Side-chain swaps in a nanobody against antibiotic biosynthesis monooxygenase

Target, a bacterial antibiotic biosynthesis monooxygenase: MITRVVKLTIDSHHVEEFIKTFESKQKDIAKFAGCQKVELLYDVACPNILYTISHWDTEDHLQDYRDSGFFEDTWTTVKKLFAGKPEAWSLKQVEA

Starting nanobody, numbered sequentially along its chain: QVQLQESGGGLVQAGGSLRLSCAASGIKFHGFRVAWYRQTPGKQRERIAIIDSGGGIKYVDSVKGRFTISRDDAKNTMYLQMNSLIPEDTAVYYCNLRRDNFPDDGNFWGRGTQVTVSS

Predicted complex (target, then binder):
């Protein structure tokens, strides 16, 4: 399982707009094959810094989502609201 | 300016071989996952071969044992060796560079090269 974390620095004047936009798309992201969960979080100390956390069965499932027109359209829409360069990580749980 | 250019496509009879190349300018392959995709008219692009950022190699079942992906970072080029070609392999083939850590500026596509396999 892959945990995908995306850090977004949103223009502080557009944080509410970003949240509404993401919430309108969140169920559709969760419908992609292999997507287990999608969350939106904010940094308590810096609420214009938001994180999306999604869980994917395999890296191929994540990359299929990123290849989609839905992702392209979503990204094109939300990047207008950025105040900084986005960063991302594809993570696996450390096994005990 | 980043540009990817595929070459080596063409017409080949079933059972034949082709070697595709994809050369990059304006960017270095180092640190990227590299992949080959193919597309037939009216269908979504299919990722068929990949070298991930850790060096792991994966293929879809339809090409396993017949296709080999490789990369030469010093020449800034990736390759796809295609053996035992069948008519179902007919498609436009695209190379792709993708870096997951910078999602805004880490995804690049070539222009595509046609491969046609005649029976």
């Amino acid at each position: 399982m892959i945990t995908r974390v995306v850090k977004l620095t949103i223009d502080s004047h557009h944080v509410e707009e970003f949240i509404k936009t993401f919430e309108s798309k969140q169920k559709d992201i969760a419908k992609f094959a292999g997507c287990q969960k999608v969350e939106l979080l904010y940094d308590v100390a810096c609420p214009n810094i938001l994180y999306t956390i999604s869980h994917w069965d395999t890296e191929d499932h994540l990359q299929d989502y990123r290849d989609s027109g839905f992702f392209e359209d979503t990204w094109t829409t939300v990047k207008k609201l950025f105040a900084g360069k986005p960063e991302a990580w594809s993570l696996k749980q450390v096994e005990a | 300016q980043v540009q990817l250019q595929e070459s080596g496509g063409g017409l080949v009879q079933a059972g034949g071989s082709l070697r595709l190349s994809c050369a990059a300018s304006g960017i270095k392959f180092h640190g990227f996952r590299v992949a080959w995709y193919r597309q037939t008219p009216g269908k979504q692009r299919e990722r068929i071969a990949i070298i991930d950022s850790g060096g792991g190699i994966k293929y879809v079942d339809s090409v396993k044992g017949r296709f080999t992906i490789s990369r030469d970072d010093a020449k800034n080029t990736m390759y796809l060796q295609m053996n035992s070609l069948i008519p179902e392999d007919t498609a436009v083939y695209y190379c792709n560079l993708r870096r997951d850590n910078f999602p805004d500026d880490g995804n690049f596509w070539g222009r595509g090269t046609q491969v046609t396999v005649s029976s």

All structures and outcomes described here come from computation, not from measurement.

1. Does K58R/N101H/F102A impair binding to the target? Prediction: No, it improves binding, and this mutant becomes the incumbent. In CDR2, Lys58 has no steady contact, whereas Arg58 forms salt bridges with the target's helical Glu59 and Asp60. In CDR3, His101 keeps the backbone hydrogen bond to target Ala88 and adds packing against Trp89, while Ala102 gives up the phenylalanine's contact with target Lys85. The new charge pairing plausibly helps, though no swap is tested alone.

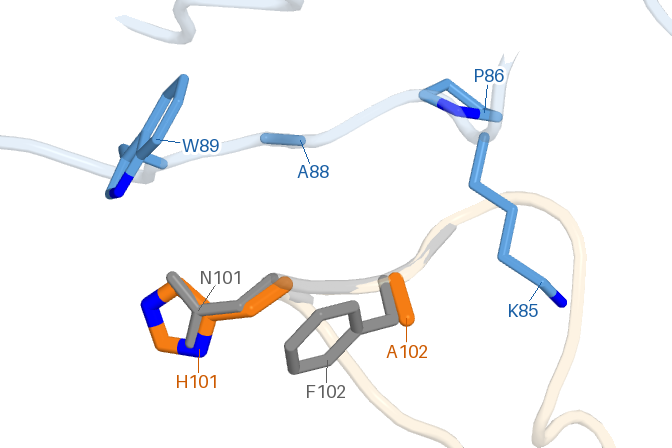
N101H and F102A near target Lys85, Pro86, Ala88 and Trp89, with old side chains gray, new ones orange and target residues blue. Dashes in these pictures mark polar contacts in a single prediction; some don't hold up in repeat predictions, and the text doesn't count them.

2. True or false: I50F/P103L makes the nanobody a weaker binder. Prediction: True, it becomes far weaker. In the incumbent, CDR2's Ile50 rests against target Gln63, and CDR3's Pro103 nestles among target Trp75, Pro86, Glu87 and Ala88. The mutant cannot be placed reliably, so explanations are tentative: losing proline's rigid ring may loosen the loop, or phenylalanine may crowd the target helix.

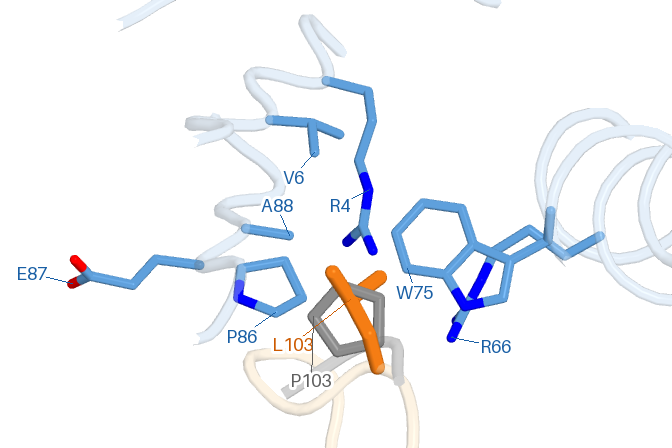
P103L among target residues including Trp75, Pro86, Glu87 and Ala88.

3. Would K28D/D52T/G106S strengthen the nanobody's grip? Prediction: No, it weakens the grip greatly. Lys28 in CDR1 and Gly106 in CDR3 have no lasting target contact, and CDR2's Asp52 lies near target Glu59. Removing that like-charge pairing looks attractive, yet no dependable bound arrangement emerges. The old contacts do not explain the loss.

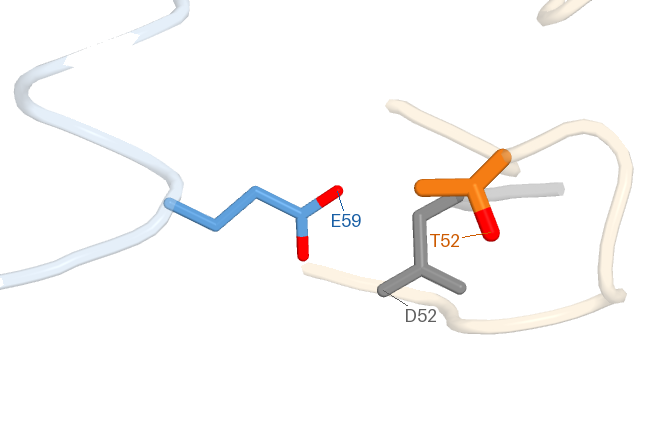
D52T beside target Glu59.

4. Is H101M/D104M harmful or helpful? Prediction: Very harmful, apparently. The incumbent's His101 pairs its backbone with target Ala88 and leans on Trp89, while its Asp104 touches target Pro86. With two flexible methionines in CDR3, the complex is too uncertain to interpret. The shorter or more polar originals may help the loop hold its shape.

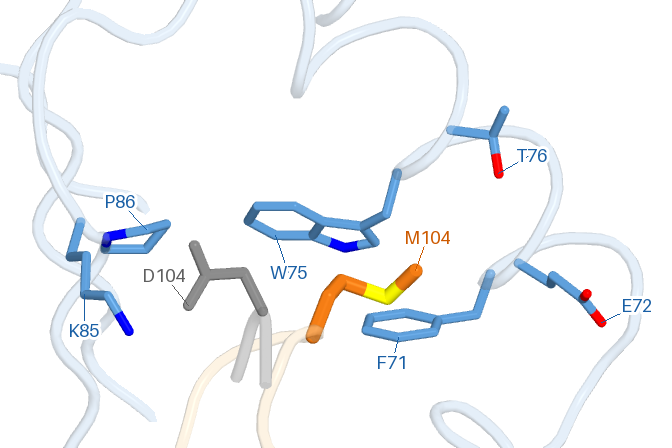
D104M with target Phe71, Trp75, Lys85 and Pro86.

5. How, does R98L/D100A/A102H change binding? Prediction: It erodes binding severely. In the incumbent's CDR3, Arg98 forms a salt bridge with target Asp67, Asp100 forms one with target Arg66, and Ala102 only grazes target Pro86. Leucine and alanine can supply neither bridge, a likely reason why the mutant finds no convincing position, although the bulkier His102 may contribute.

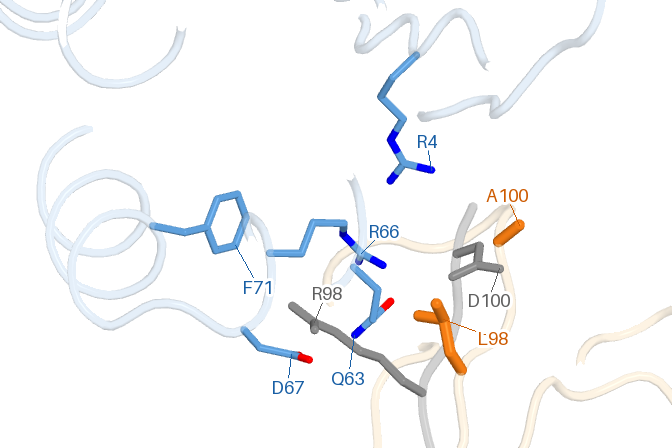
D100A and R98L with target Arg4, Gln63, Arg66 and Asp67.

6. Does F29L/I50T/G106D impair binding? Prediction: No, binding is left about the same, and the incumbent stays. Binder positions 29, in CDR1, and 106 make no steady contact before or after, and Thr50 drops isoleucine's packing against target Gln63. The binder's Arg58 loses its bridge to target Glu59, but the backbones of its Ala102 and Pro103 gain hydrogen bonds to target Arg66. These changes may roughly cancel.

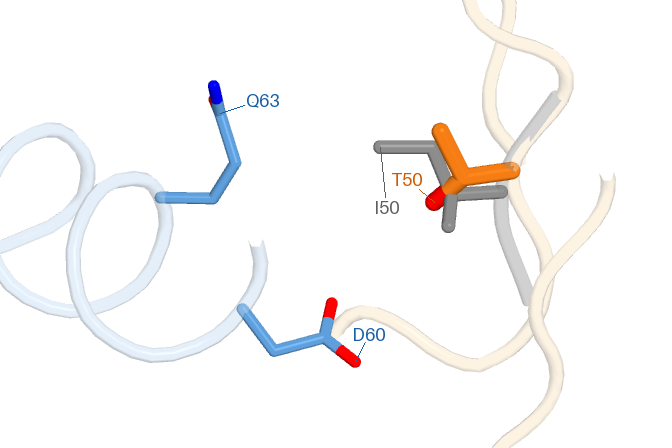
I50T beside target Asp60 and Gln63.

7. True or false: I50L/D52E/D104G weakens binding. Prediction: True, and by a wide margin. The incumbent's Ile50 and Asp104 touch target Gln63 and Pro86 respectively, but the mutant's contacts cannot be assigned with confidence. A longer Glu52 could bring the binder's negative charge nearer target Glu59, and glycine could make CDR3 too flexible.

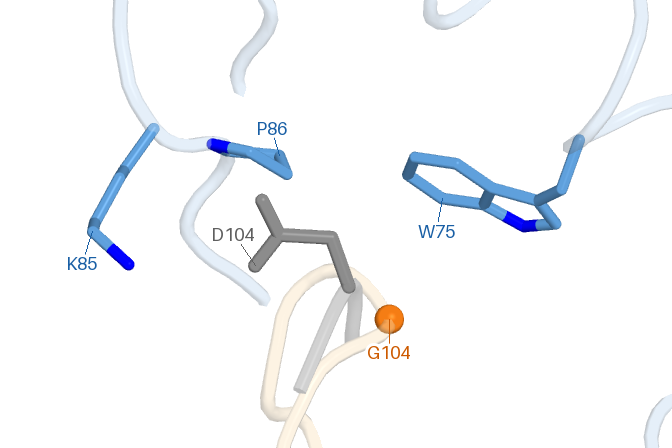
D104G, with the mutant laid onto the earlier design's pose, near target Trp75, Lys85 and Pro86.

8. Would H30S/R99Y/G106D strengthen the nanobody's grip? Prediction: Yes, it strengthens binding, and all three swaps join the incumbent. Binder positions 30, in CDR1, and 106 remain without steady contacts, and Tyr99 in CDR3 keeps the backbone hydrogen bond to target Arg66. Nearby, the binder's Ala102 gains a backbone bond to target Arg4 and its Pro103 reaches target Val6, while some packing against target Trp89, Ala88 and Pro86 disappears. A less positive CDR3 may suit these two target arginines, but the swapped residues' own contacts do not explain the gain.

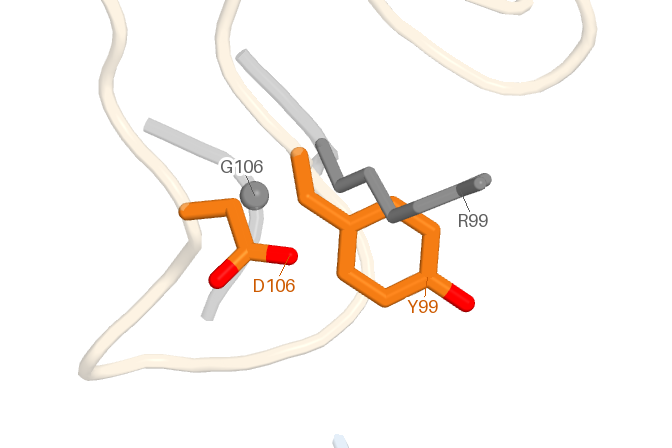
R99Y and G106D, with no target residue close enough to be drawn.

9. Is D52G/D100S/H101F harmful or helpful? Prediction: Markedly harmful, it seems. The incumbent's Asp100 bonds to target Arg4 through its backbone and to target Arg66 through its charge. Serine cannot replace that salt bridge, which may matter most. However, the binder also changes beside target Glu59 and Ala88, and there is no trustworthy model of the complex to consult.

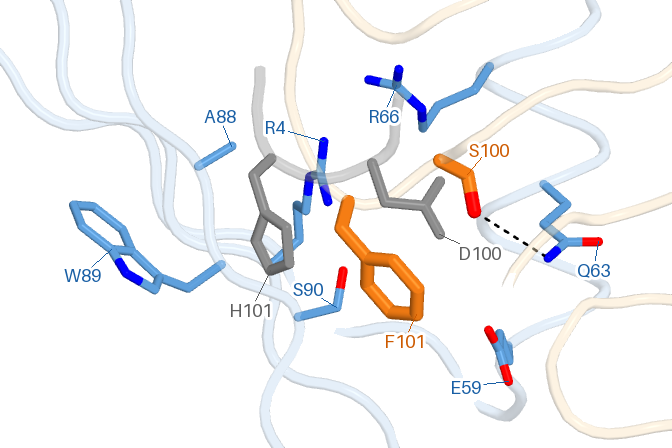
D100S and H101F with target Arg4, Arg66, Ala88 and Trp89.

10. What does R58Y/R98W/A102F do to binding? Prediction: It erodes binding sharply. Aromatic rings replace the binder arginines that pair with target Glu59, Asp60 and Asp67, as well as the small alanine whose backbone bonds to target Arg4. No clear binding mode remains, suggesting that bulk cannot stand in for positive charge along this acidic helix.

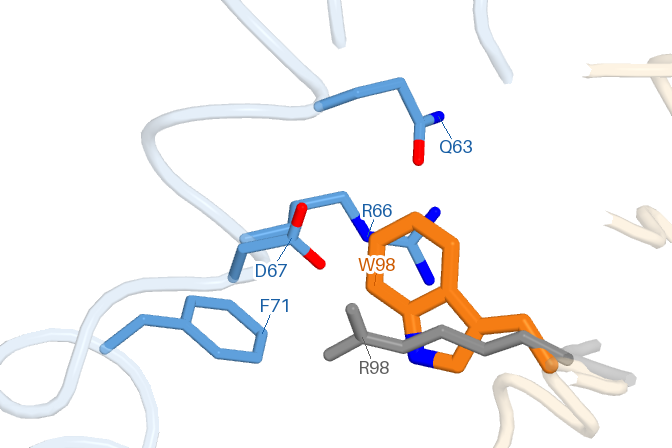
R98W, with the mutant laid onto the earlier design's pose, near target Gln63, Arg66, Asp67 and Phe71.

11. Does I50L/R58V/D104N impair binding? Prediction: Yes, binding is heavily impaired. The binder's Leu50 touches target Glu59 as well as Gln63, and its Asn104 keeps the contact with target Trp75 while adding Phe71 and a hydrogen bond to Glu72. Its Val58 still touches target Asp60 but loses both of arginine's salt bridges. The lost charge pairing probably outweighs the added contacts.

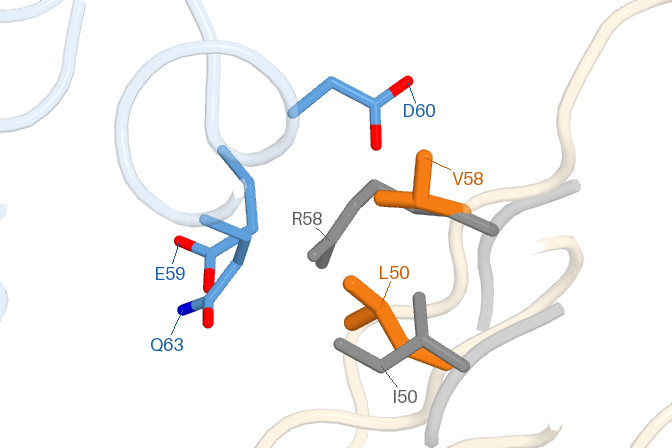
R58V and I50L with target Glu59, Asp60 and Gln63.

12. True or false: Y99L/A102G makes the nanobody a weaker binder. Prediction: True, it becomes much weaker. Leu99 preserves the backbone bond to target Arg66, but Gly102 loses the one to target Arg4. The binder's His101 also lets go of target Ala88, and its Pro103 leaves target Val6 and Trp75. Despite new polar contacts elsewhere, the loop seems to slip, perhaps because glycine allows it too much freedom.

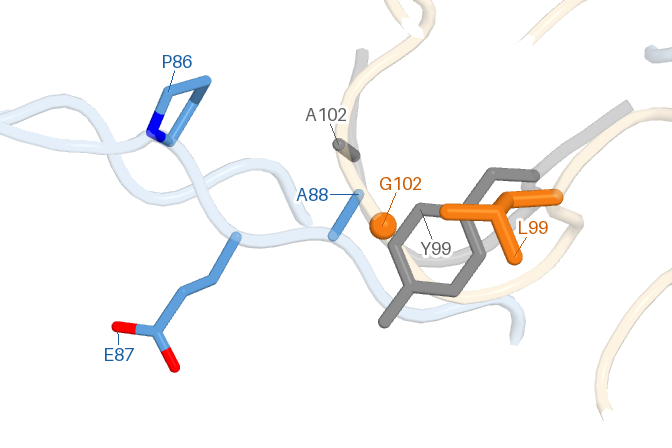
A102G and Y99L with target Pro86, Glu87 and Ala88.

13. Would R33S/D52H/H101Y tighten the hold on the target? Prediction: No, it loosens the hold drastically. In the incumbent, CDR1's Arg33 hydrogen-bonds to target Gln63, Asp52 sits near target Glu59, and His101 pairs with the backbone of target Ala88. Serine may be too short to reach, or tyrosine too large to fit, but the mutant's placement is too doubtful to tell.

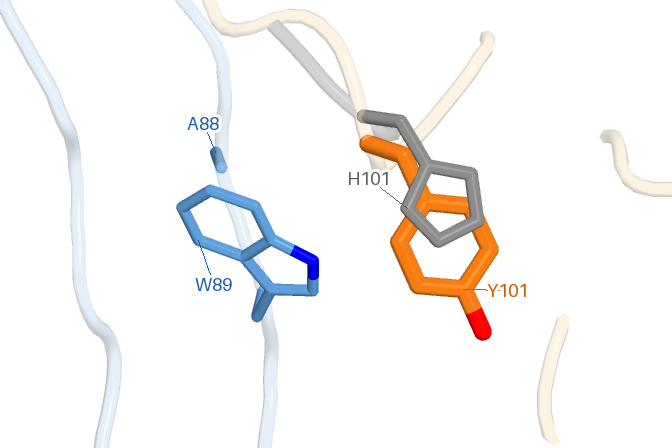
H101Y beside target Ala88 and Trp89.

14. Is F29L/I50T harmful or helpful? Prediction: Helpful, apparently, and both swaps pass into the incumbent. Binder position 29 still has no steady contact, and Thr50 gives up the packing against target Gln63. The binder's His101 regains target Trp89, while its Arg58 loses the bridge to target Glu59, so the contacts offer no clear explanation. The same swaps are neutral alongside G106D in mutant 6, which lacks H30S/R99Y, so their value may depend on the surrounding sequence.

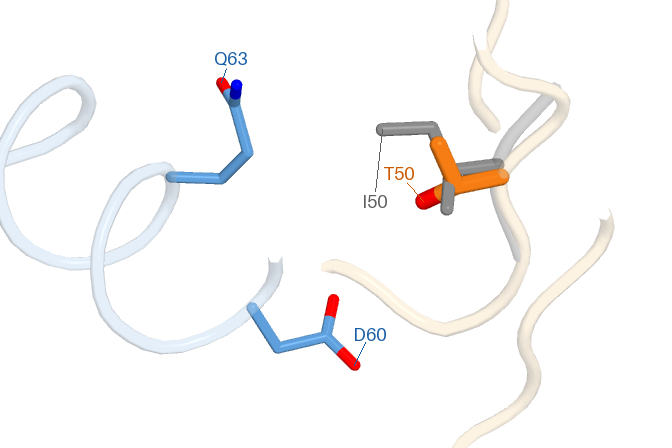
I50T with target Asp60 and Gln63.

15. How does D52S/Y99S/D104S change binding? Prediction: It erodes binding. The binder's Ser52 removes the like charge near target Glu59, Ser99 retains the backbone bond to target Arg66, and Ser104 stays against target Phe71 and Trp75, adding a hydrogen bond to the latter. Binder Arg58 no longer lies against target Glu59, but otherwise the contacts give little reason for the decline.

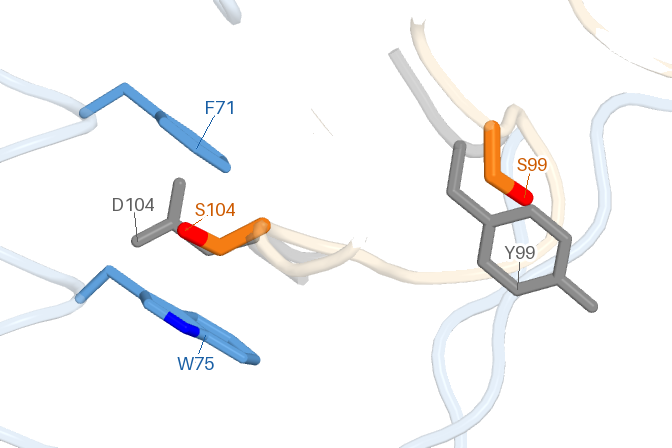
D104S and Y99S with target Phe71 and Trp75.

16. Does D52E/R58L/R98Y impair binding? Prediction: Yes, severely. The swaps remove the salt bridges from binder Arg58 to target Asp60 and from binder Arg98 to target Asp67, and lengthen the acidic side chain near target Glu59. No credible complex results. As in mutant 10, stripping positive charge from this face is the likely cause.

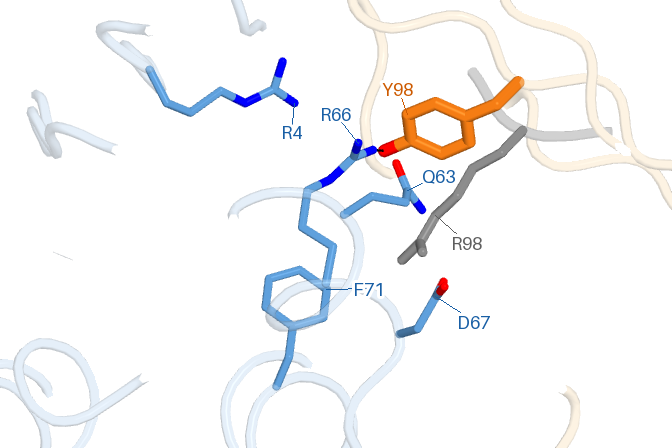
R98Y with target Gln63, Arg66, Asp67 and Phe71.

17. True or false: Y99R/H101G/A102F weakens binding. Prediction: True, it becomes far weaker. Arg99 keeps the backbone bond to target Arg66, but Gly101 trades target Ala88 and Trp89 for backbone bonds to Arg4 and Arg66, previously made by the binder's Ala102. Phe102 now lies against target Val6, Phe71, Trp75 and Pro86, while binder Pro103 loses Val6. The loop appears to shift, and the new hydrophobic packing seemingly fails to repay the lost strand pairing.

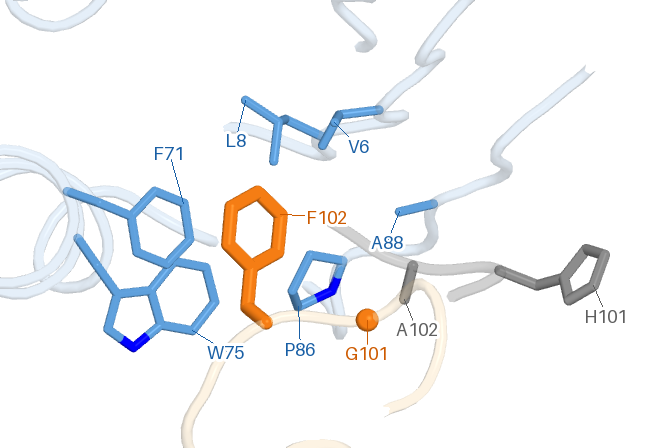
A102F and H101G, with the old binder laid onto the new pose, near target Val6, Phe71, Trp75 and Pro86.

The best design overall is mutant 14, which carries F29L/H30S/I50T/K58R/R99Y/N101H/F102A/G106D. It is predicted to bind far better than the starting nanobody, with moderate confidence in the modelled interface.

Its sequence: QVQLQESGGGLVQAGGSLRLSCAASGIKLSGFRVAWYRQTPGKQRERIATIDSGGGIRYVDSVKGRFTISRDDAKNTMYLQMNSLIPEDTAVYYCNLRYDHAPDDDNFWGRGTQVTVSS

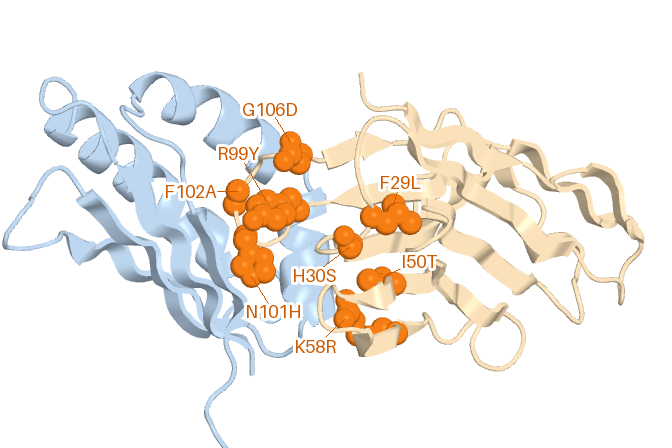
The whole final complex, with the target pale blue, the binder pale orange and side chains that differ from the start as orange spheres.

The predictions favor a binder that meets the target's acidic helix with positive charge: Arg58 for target Asp60, Arg98 for target Asp67, and framework Arg47 for target Asp60, Asp64 and Asp67. Binder Arg33 and Tyr37 add hydrogen bonds to target Gln63 and Asp67 respectively, and binder Asp100 supplies the opposite charge for target Arg66. Tyr37 and Arg47 are never varied, so their roles rest on modelled contacts alone.

In CDR3, the predictions favor a loop that keeps its backbone bonds to target Arg4, Arg66 and Ala88. The preferred version has Tyr99, His101 against target Trp89, a small Ala102, a rigid Pro103 against target Val6, Trp75 and Pro86, and Asp104 beside target Phe71 and Trp75. In CDR2, a small threonine is acceptable at position 50.

They disfavor replacing the binder's salt-bridging residues with neutral ones, putting glycine at 101, 102 or 104, and adding bulk at 102 or 103. Binder Asp52 is also best kept despite its like-charged neighbor, since every mutant that alters it fares worse. Because all the swaps come in groups, these preferences are firmer for the combinations than for any single position.